A methionine lay on a helix of the target, flanked by charged, polar and aromatic side chains, and it was the only sulfur-bearing residue of the binding site. The target was an NADPH-dependent FMN reductase-like domain-containing protein from Bacillaceae, and the binder was a helical minibinder of 71 residues.

Target sequence: MKKVFAYVGSRNPNSRTLYNTKKIINSLDKKYPKRFKFEIVTPNELYVSPATGCKNCFNHGFCPIEEKNIDQSSELKEKLLDSDFIILASPVYSHNVSADMKAVIDRLSYWGHLFRLAGKSGIVLATADNNGVNFVSDYLEKVAMVMGLNVIDKLSITANSPLSQDYLEELIQDIYEYAYNIQKIEVDERAEMSFQTYKKIYQSLPLTLAEPKYWKENGMFEHNSLQDYVNEILKARQSVSNK

Starting binder sequence: GKRAAVTKESLAKLDAATTFEERVAVLKEFIAGFEQIAEDSGGSDKDAIDLAEVLQDALDFIIALYEKANN

Structure prediction before any mutation:
């Protein structure tokens, strides 16, 4: 069974954000019974504290907050890395993502240098009461894409532009096809260019630095492109699943 | 297309650059190439805008890394 993980950056149990995330998941489960395992978390279940700006994650590959068990960010990272499909959903608060979603984005930002979500697919979802939600859904797509996630759709949902049943039916079919690798991932041009730029930068840096070391240890330098790296990840994952 | 051409030329120059200062200069040209494509489109080529921003993030990172190594 493929794993779908959703992080909903809202503490409100009646949020439109949580409602629409559950609607997608329930529809997916109904159309494809026994094909998925689902987990939805909010800050109420899984709290991530704000970044302190220390940059240990970038410079040294560790986080003092995680080492001291001050929050649950290590658990969030594990759930994201263990999943096959990711949903990142946020309400629009004051023209941006929620503070909780921003904390997650800030604390995961070093993953953009490491492409930690490469080979996974996902959607991003922004909800608001009125128009103007597109800025936030575009932002969510961008930060997810930079981490290597194949963002198959971005949803901007308002009272006047709800998630229609017809759209939902097409969306859940797309989710199934990407999660089961029926539809092949074609990496985003922006992510590809980022990968090739960091590859050339890191090849000239010493392996005593955490990020070049990570690239070496994960064989990232051996690939001519992000697309090649993604293809190898998916090939290796399929071999394990066939056992 | 125009983005693919900028990318190919700039990556080749980045491979040929041997010093930090040369790599910074190439990245600035790379960013400027996508900014020109975005401007020529009247801002409608959002992928060119995003590419310029992604490359600027890379440039800012390597400058900060170099400054840390030289403090």
């Amino acid at each position: 069974m493929k794993k779908v993980f959703a992080y909903v950056g809202s503490r409100n149990p009646n949020s439109r954000t949580l409602y629409n995330t559950k609607k997608i998941i329930n529809s997916l489960d109904k159309k494809y019974p026994k094909r998925f395992k689902f987990e939805i978390v909010t800050p109420n279940e899984l709290y991530v504290s704000p970044a302190t700006g220390c940059k240990n994650c970038f410079n040294h590959g560790f986080c003092p907050i995680e080492e001291k068990n001050i929050d649950q960010s290590s658990e969030l990272k594990e759930k994201l890395l263990d999943s096959d499909f990711i949903i990142l959903a946020s309400p629009v608060y004051s023209h941006n993502v929620s503070a909780d979603m921003k904390a997650v984005i800030d604390r995961l930002s070093y993953w953009g240098h490491l492409f930690r979500l490469a080979g996974k697919s996902g959607i991003v979802l922004a909800t608001a009461d009125n128009n103007g939600v597109n800025f936030v859904s575009d932002y969510l797509e961008k930060v997810a894409m930079v981490m290597g996630l194949n963002v198959i759709d971005k949803l901007s949902i308002t009272a006047n532009s709800p998630l229609s049943q017809d759209y939902l039916e097409e969306l859940i079919q797309d989710i199934y096809e990407y999660a089961y690798n029926i539809q092949k991932i074609e990496v985003d041009e922006r992510a590809e260019m980022s990968f090739q730029t960091y590859k050339k930068i890191y090849q000239s840096l010493p392996l005593t630095l955490a990020e070049p070391k990570y690239w070496k240890e994960n064989g990232m330098f051996e690939h001519n492109s992000l697309q090649d790296y993604v293809n190898e990840i998916l090939k290796a994952r399929q071999s394990v699943s066939n056992k | 297309g125009k983005r693919a051409a900028v990318t190919k030329e700039s990556l080749a120059k980045l491979d040929a650059a041997t010093t930090f200062e040369e790599r910074v200069a190439v990245l600035k040209e790379f960013i400027a190439g996508f900014e020109q494509i975005a401007e020529d489109s009247g801002g409608s080529d959002k992928d060119a805008i995003d590419l310029a921003e992604v490359l600027q993030d890379a440039l800012d990172f390597i400058i900060a890394l170099y400054e840390k190594a030289n403090n």

Every structure and binding outcome described here came from prediction, and none was measured.

At the start, the binder met the target mainly through its first and third helices. On helix 1, Arg3 and Asp15 formed salt bridges with target Glu189 and Lys200, respectively. Helix 3 offered two acids, Asp50 and Glu53, to target Arg190 and Lys142, along with a nonpolar stripe made of Leu51, Val54, Leu55, Ala58, Phe61 and Ile62. Each variant carried a single replacement in the binder and was compared with the working design, meaning the best design up to that point.

With p.Arg3Val, the binder was expected to bind less tightly. Arg3, near the beginning of helix 1, had rested against target Glu189 and paired with its negative charge. Valine, short and neutral, hardly reached that glutamate, and binder Asp15 also lost its packing against target Lys200. The missing salt bridge was the likeliest cause, and Arg3 stayed.

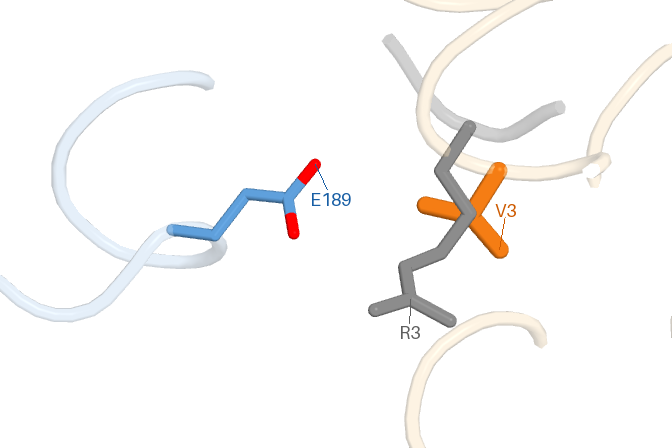
The p.Arg3Val replacement beside target Glu189, with the old side chain in gray, the new one in orange and the target residue in blue. These views use one predicted model apiece and draw its polar contacts as dashes; the discussion ignores those that don't recur across predictions.

Consider p.Leu55Gln, which left predicted binding about the same. Leu55 on helix 3 had leaned on target Thr197. Glutamine kept that contact, added a hydrogen bond to the threonine and reached target Met193, while binder Leu14 also met Thr197. An amide must give up water to enter an interface, and the new contacts may only have repaid that cost. The working design kept its leucine.

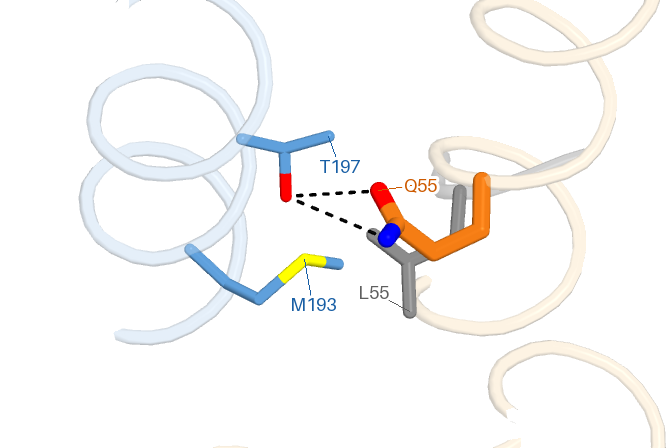
The p.Leu55Gln replacement with target Met193 and Thr197.

Per the model, p.Glu53Pro probably lowered affinity for the target. Glu53 on helix 3 had formed a salt bridge with target Lys142. The proline variant could not be placed reliably on the target, so its contacts were unknown. Proline lacks both the negative charge and the backbone amide hydrogen that a helix uses, so it may have removed the bridge and disturbed the helix at once. It was not carried forward.

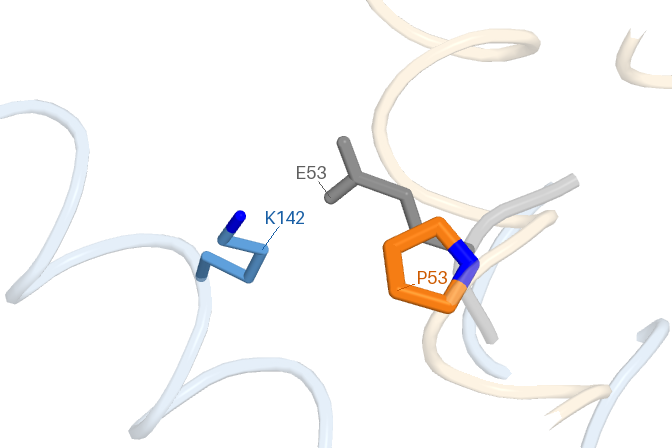
The p.Glu53Pro replacement with target Lys142.

With p.Arg23Asp, the binder was expected to bind about as tightly as before. Arg23 on helix 2 had only grazed target Lys200 and Ser204, whereas aspartate settled against Ile201. Binder Leu14 and Ala17 gained backbone hydrogen bonds to target Lys200, and binder Leu27 met target Thr197. In exchange, Lys200 lost its contacts with binder Leu11 and Asp15, including the salt bridge. Gains and losses apparently balanced, and Arg23 remained.

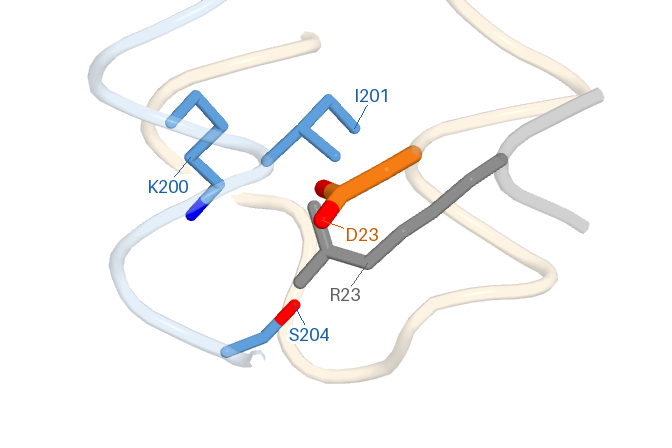
The p.Arg23Asp replacement with target Lys200, Ile201 and Ser204.

Take p.Phe61Asn, which helped predicted binding. Phe61 on helix 3 had sat against target His113, Tyr202 and Glu211, all of which carry polar groups that a phenyl ring cannot satisfy with ordinary hydrogen bonds. Asparagine hydrogen-bonded to Tyr202 and Glu211 while touching His113 and Tyr198. Nearby, binder Asp57 gained hydrogen bonds to target His113 and Tyr198, and binder Asp50 came against target Lys142. Despite its aromatic rings, this patch seemed to suit a compact amide able to both donate and accept. Asn61 entered the working design.

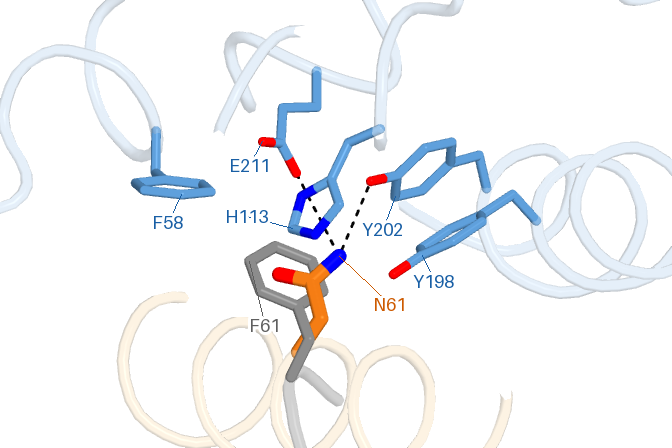
The p.Phe61Asn replacement with target Phe58, His113, Tyr198, Tyr202 and Glu211.

According to the model, p.Leu65Ala probably reduced affinity. Leu65, one turn farther along helix 3, had nestled among target Tyr202, Leu205 and Leu209. Alanine merely brushed the two leucines. Binder Asp57 also lost both hydrogen bonds, and binder Leu55 parted from target Met193. New contacts from binder Thr7 to Met193, and from binder Arg23 and Leu27 to target Ile201, did not compensate. A methyl group was probably too small to cover this greasy patch, and Leu65 was retained.

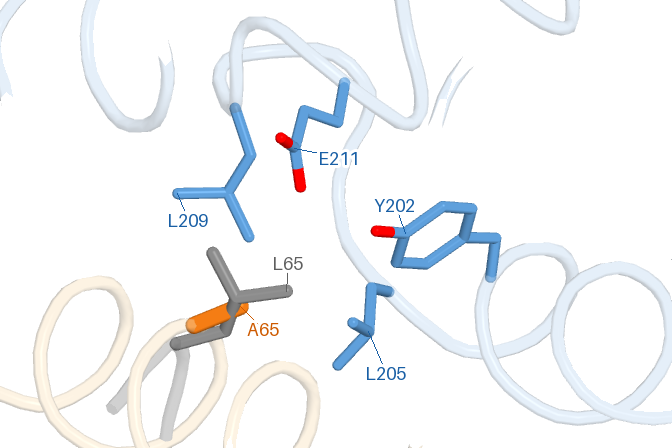
The p.Leu65Ala replacement with target Tyr202, Leu205, Leu209 and Glu211.

With p.Asn61Lys, weaker binding was expected. Lysine still lay against target His113 and Tyr198, and it formed a salt bridge with Glu211. However, the asparagine's hydrogen bonds to target Tyr202 and Glu211 were gone, as were those from binder Asp57 to His113 and Tyr198. Together with the phenylalanine result, this suggested that size and hydrogen-bond geometry mattered more here than a complementary charge. The working design kept Asn61.

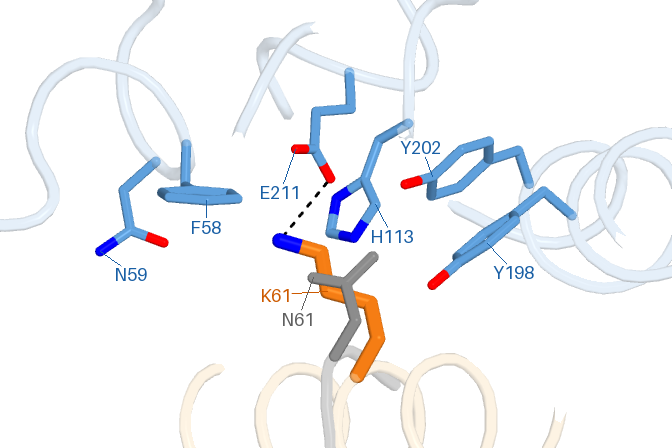
The p.Asn61Lys replacement among target residues including His113, Tyr198, Tyr202 and Glu211.

Let's talk about p.Ile62Tyr, which greatly improved predicted binding. Ile62 on helix 3 had contacted only target Ile201. Tyrosine preserved that contact, extended to Leu205 and hydrogen-bonded to Ser204. Binder Arg23, which by then had its own hydrogen bond to that serine, gave it up and simply rested against the residue. Tyrosine plausibly suited the spot because its ring could span nonpolar side chains while its hydroxyl met a polar neighbor. Tyr62 joined Asn61 in the working design.

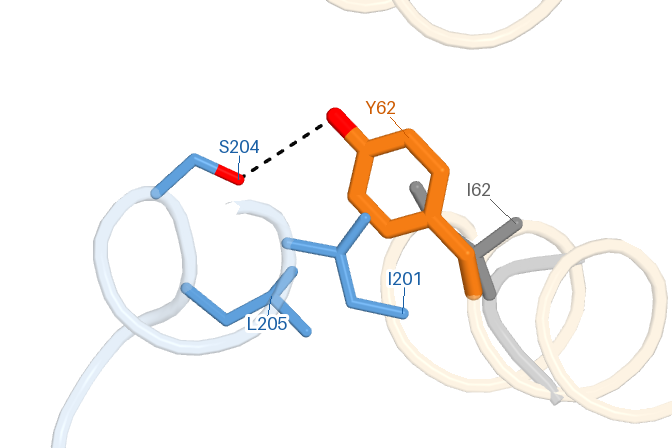
The p.Ile62Tyr replacement with target Ile201, Ser204 and Leu205.

Per the model, p.Asp15Gln probably did little to affinity. Asp15 on helix 1 had touched target Lys200 and formed a salt bridge with it. Neutral glutamine made scant contact with the lysine, while binder Leu14 picked up target Thr197. Either the bridge was worth little, as is common where water competes for the charges, or the new packing offset its loss. Asp15 stayed.

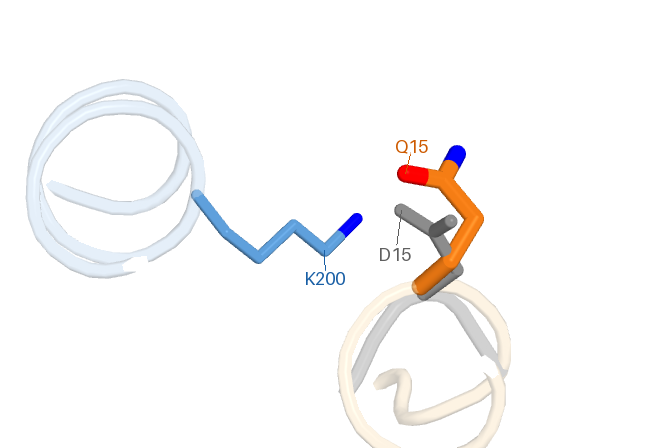
The p.Asp15Gln replacement with target Lys200.

With p.Tyr66Leu, the binder was expected to bind far less tightly. Tyr66, toward the end of helix 3, had lain against target Leu205, and leucine did the same, so the contacts did not explain the large drop. The aromatic ring might have covered the surface better or braced its binder neighbors, but that remained conjecture. The tyrosine was kept.

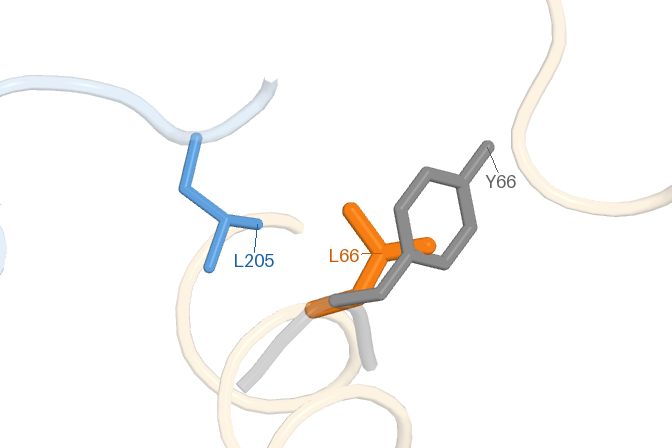
The p.Tyr66Leu replacement with target Leu205.

Turn to p.Arg23Ile, which made no clear difference to predicted binding. This helix 2 position exchanged its contact with target Ser204 for one with Lys200. Binder Thr7 and Leu11 reached target Met193, and binder Leu14 gained a backbone hydrogen bond to Lys200, but binder Asp15 lost both its packing and its salt bridge there. As with aspartate at position 23, contacts seemed to be rearranged without net benefit, and the replacement was set aside.

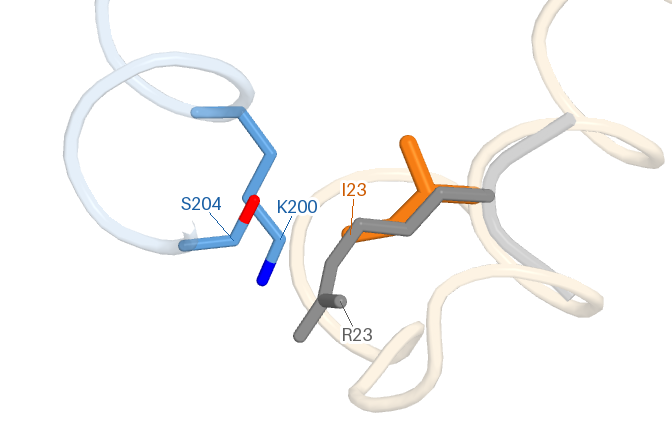
The p.Arg23Ile replacement with target Lys200 and Ser204.

In the model, p.Arg23Trp probably lowered affinity by a wide margin. Where arginine had met only target Ser204, tryptophan pressed against Lys200, Ile201 and Ser204. Binder Leu65 gained contact with target Tyr202, and binder Asp15 lost its packing against Lys200. Those changes alone hardly accounted for the result. One possibility was that the broad, rigid indole crowded the surface used by binder Tyr62. Arg23 was left in place.

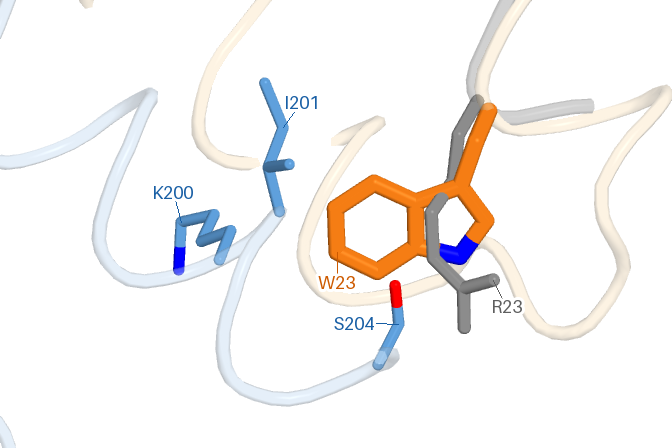
The p.Arg23Trp replacement with target Lys200, Ile201 and Ser204.

With p.Arg23Lys, the binder was expected to hold on about equally well. Lysine rested on target Ser204 just as arginine had, and no other contacts changed. Conserved charge was unlikely to be the reason, since aspartate and isoleucine had also been tolerated. What these side chains shared was the absence of a bulky ring. The working design was unchanged.

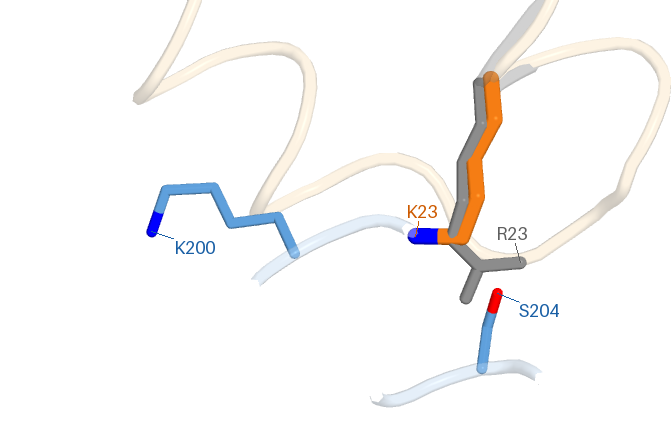
The p.Arg23Lys replacement with target Lys200 and Ser204.

Consider p.Asp15Glu, which did not appreciably change predicted binding. Glutamate reproduced both the packing and the salt bridge that aspartate had made with target Lys200. The flexible lysine could presumably accommodate an acid longer by one methylene group. The replacement was not adopted.

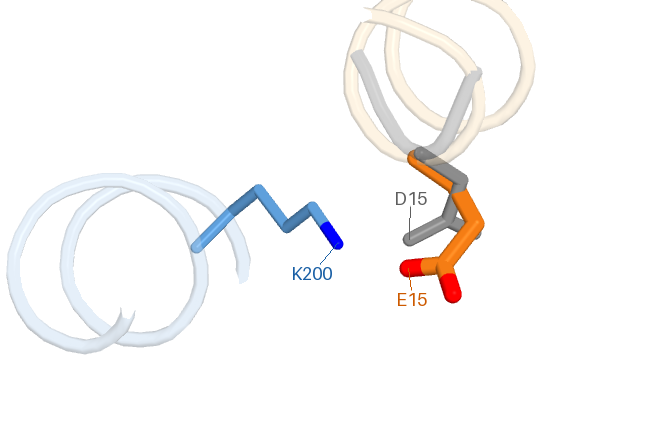
The p.Asp15Glu replacement with target Lys200.

Per the model, p.Ala58Ile probably boosted affinity for the target. Ala58, in the middle of helix 3, had reached only target Tyr198. Isoleucine touched Ser194 and Thr197 as well, while binder Val54 relinquished Ser194. On helix 1, binder Thr7 and Leu11 gained contacts with target Met193 and Thr197, respectively. Alanine had apparently left room that a larger nonpolar side chain could fill. Ile58 was carried forward alongside Asn61 and Tyr62.

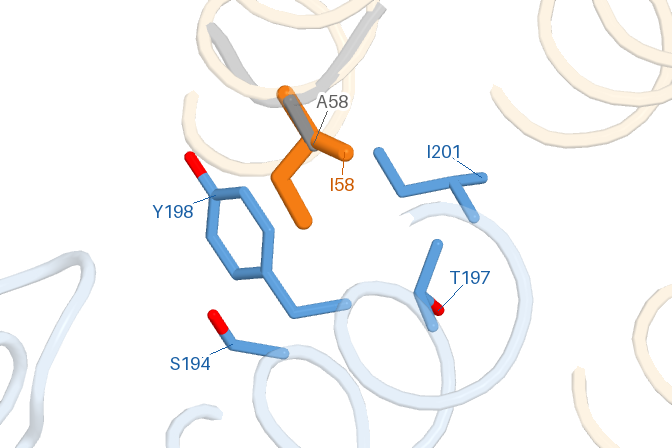
The p.Ala58Ile replacement with target Ser194, Thr197, Tyr198 and Ile201.

With p.Asp15Glu, now made in the design containing Ile58, binding was again expected to be about as tight. Glutamate maintained the contact and charge pairing with target Lys200, although binder Leu11 slipped away from that lysine. The length of this acid seemed unimportant in either background, and the working design retained Asp15.

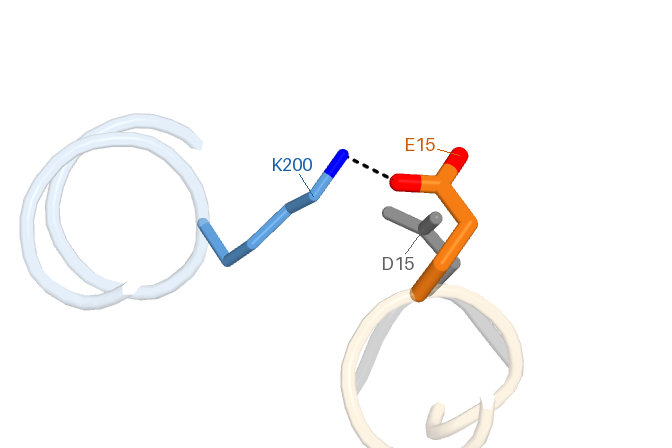
The p.Asp15Glu replacement beside target Lys200.

Take p.Leu11Tyr, which hurt predicted binding. Leu11 on helix 1 had fitted against target Gln196, Thr197 and Lys200. Tyrosine kept Gln196 and Lys200 and hydrogen-bonded to the backbone of Met193, but lost Thr197. Along the same binder helix, Arg3, Thr7 and Asp15 lost their packing against target Glu189, Met193 and Lys200, respectively. Gains elsewhere did not make up for this: binder Asp47 met target Arg190, binder Ala69 met target Leu209, and binder Asp57 hydrogen-bonded to target His113. The larger ring may have unseated helix 1, and Leu11 was kept.

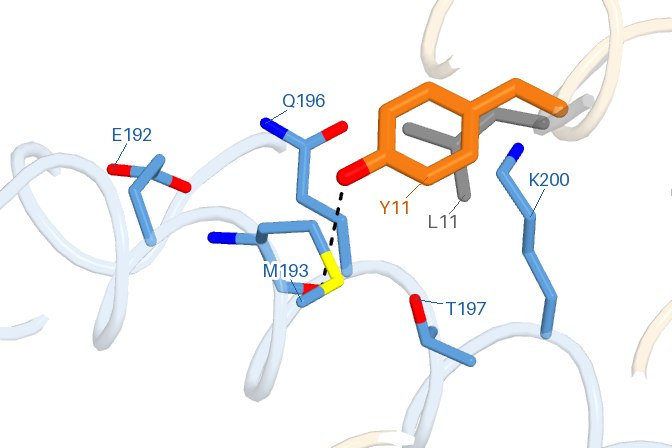
The p.Leu11Tyr replacement with target Glu192, Met193, Gln196, Thr197 and Lys200.

The best design overall combined p.Ala58Ile, p.Phe61Asn and p.Ile62Tyr, all on helix 3. It was predicted to bind far better than the starting design, and its interface was modelled with confidence.

Final binder sequence: GKRAAVTKESLAKLDAATTFEERVAVLKEFIAGFEQIAEDSGGSDKDAIDLAEVLQDILDNYIALYEKANN

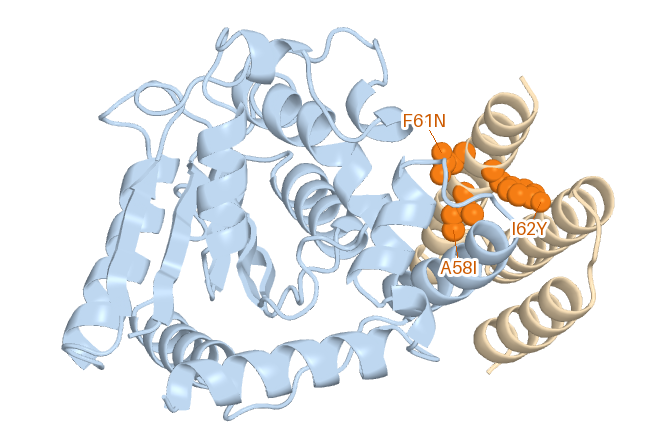
The whole final complex, with the target in pale blue, the binder in pale orange and the side chains that differ from the start as orange spheres.

Taken together, the predictions favored a binder anchored by the later turns of helix 3. Position 58 did better with isoleucine than alanine against target Ser194, Thr197 and Tyr198. Position 61 called for a small neutral amide, which in the final model hydrogen-bonded to target His113, Tyr202 and Glu211. Position 62 favored tyrosine across target Ile201 and Leu205; its hydrogen bond to Ser204 was absent from the final model, so the ring's packing may have mattered more. Binder Leu65 and Tyr66 completed the cover around Leu205.

Supporting this anchor, the predictions favored keeping binder Arg3 opposite target Glu189, binder Glu53 opposite target Lys142, and a leucine at binder position 11. There was more freedom at position 55, which accepted glutamine, at position 15, which accepted either acid or glutamine, and at position 23, which accepted either charge or an aliphatic side chain. The choices to avoid most, by predicted binding, were tryptophan at 23 and leucine at 66, followed by valine at 3, tyrosine at 11, proline at 53, phenylalanine or lysine at 61, and alanine at 65.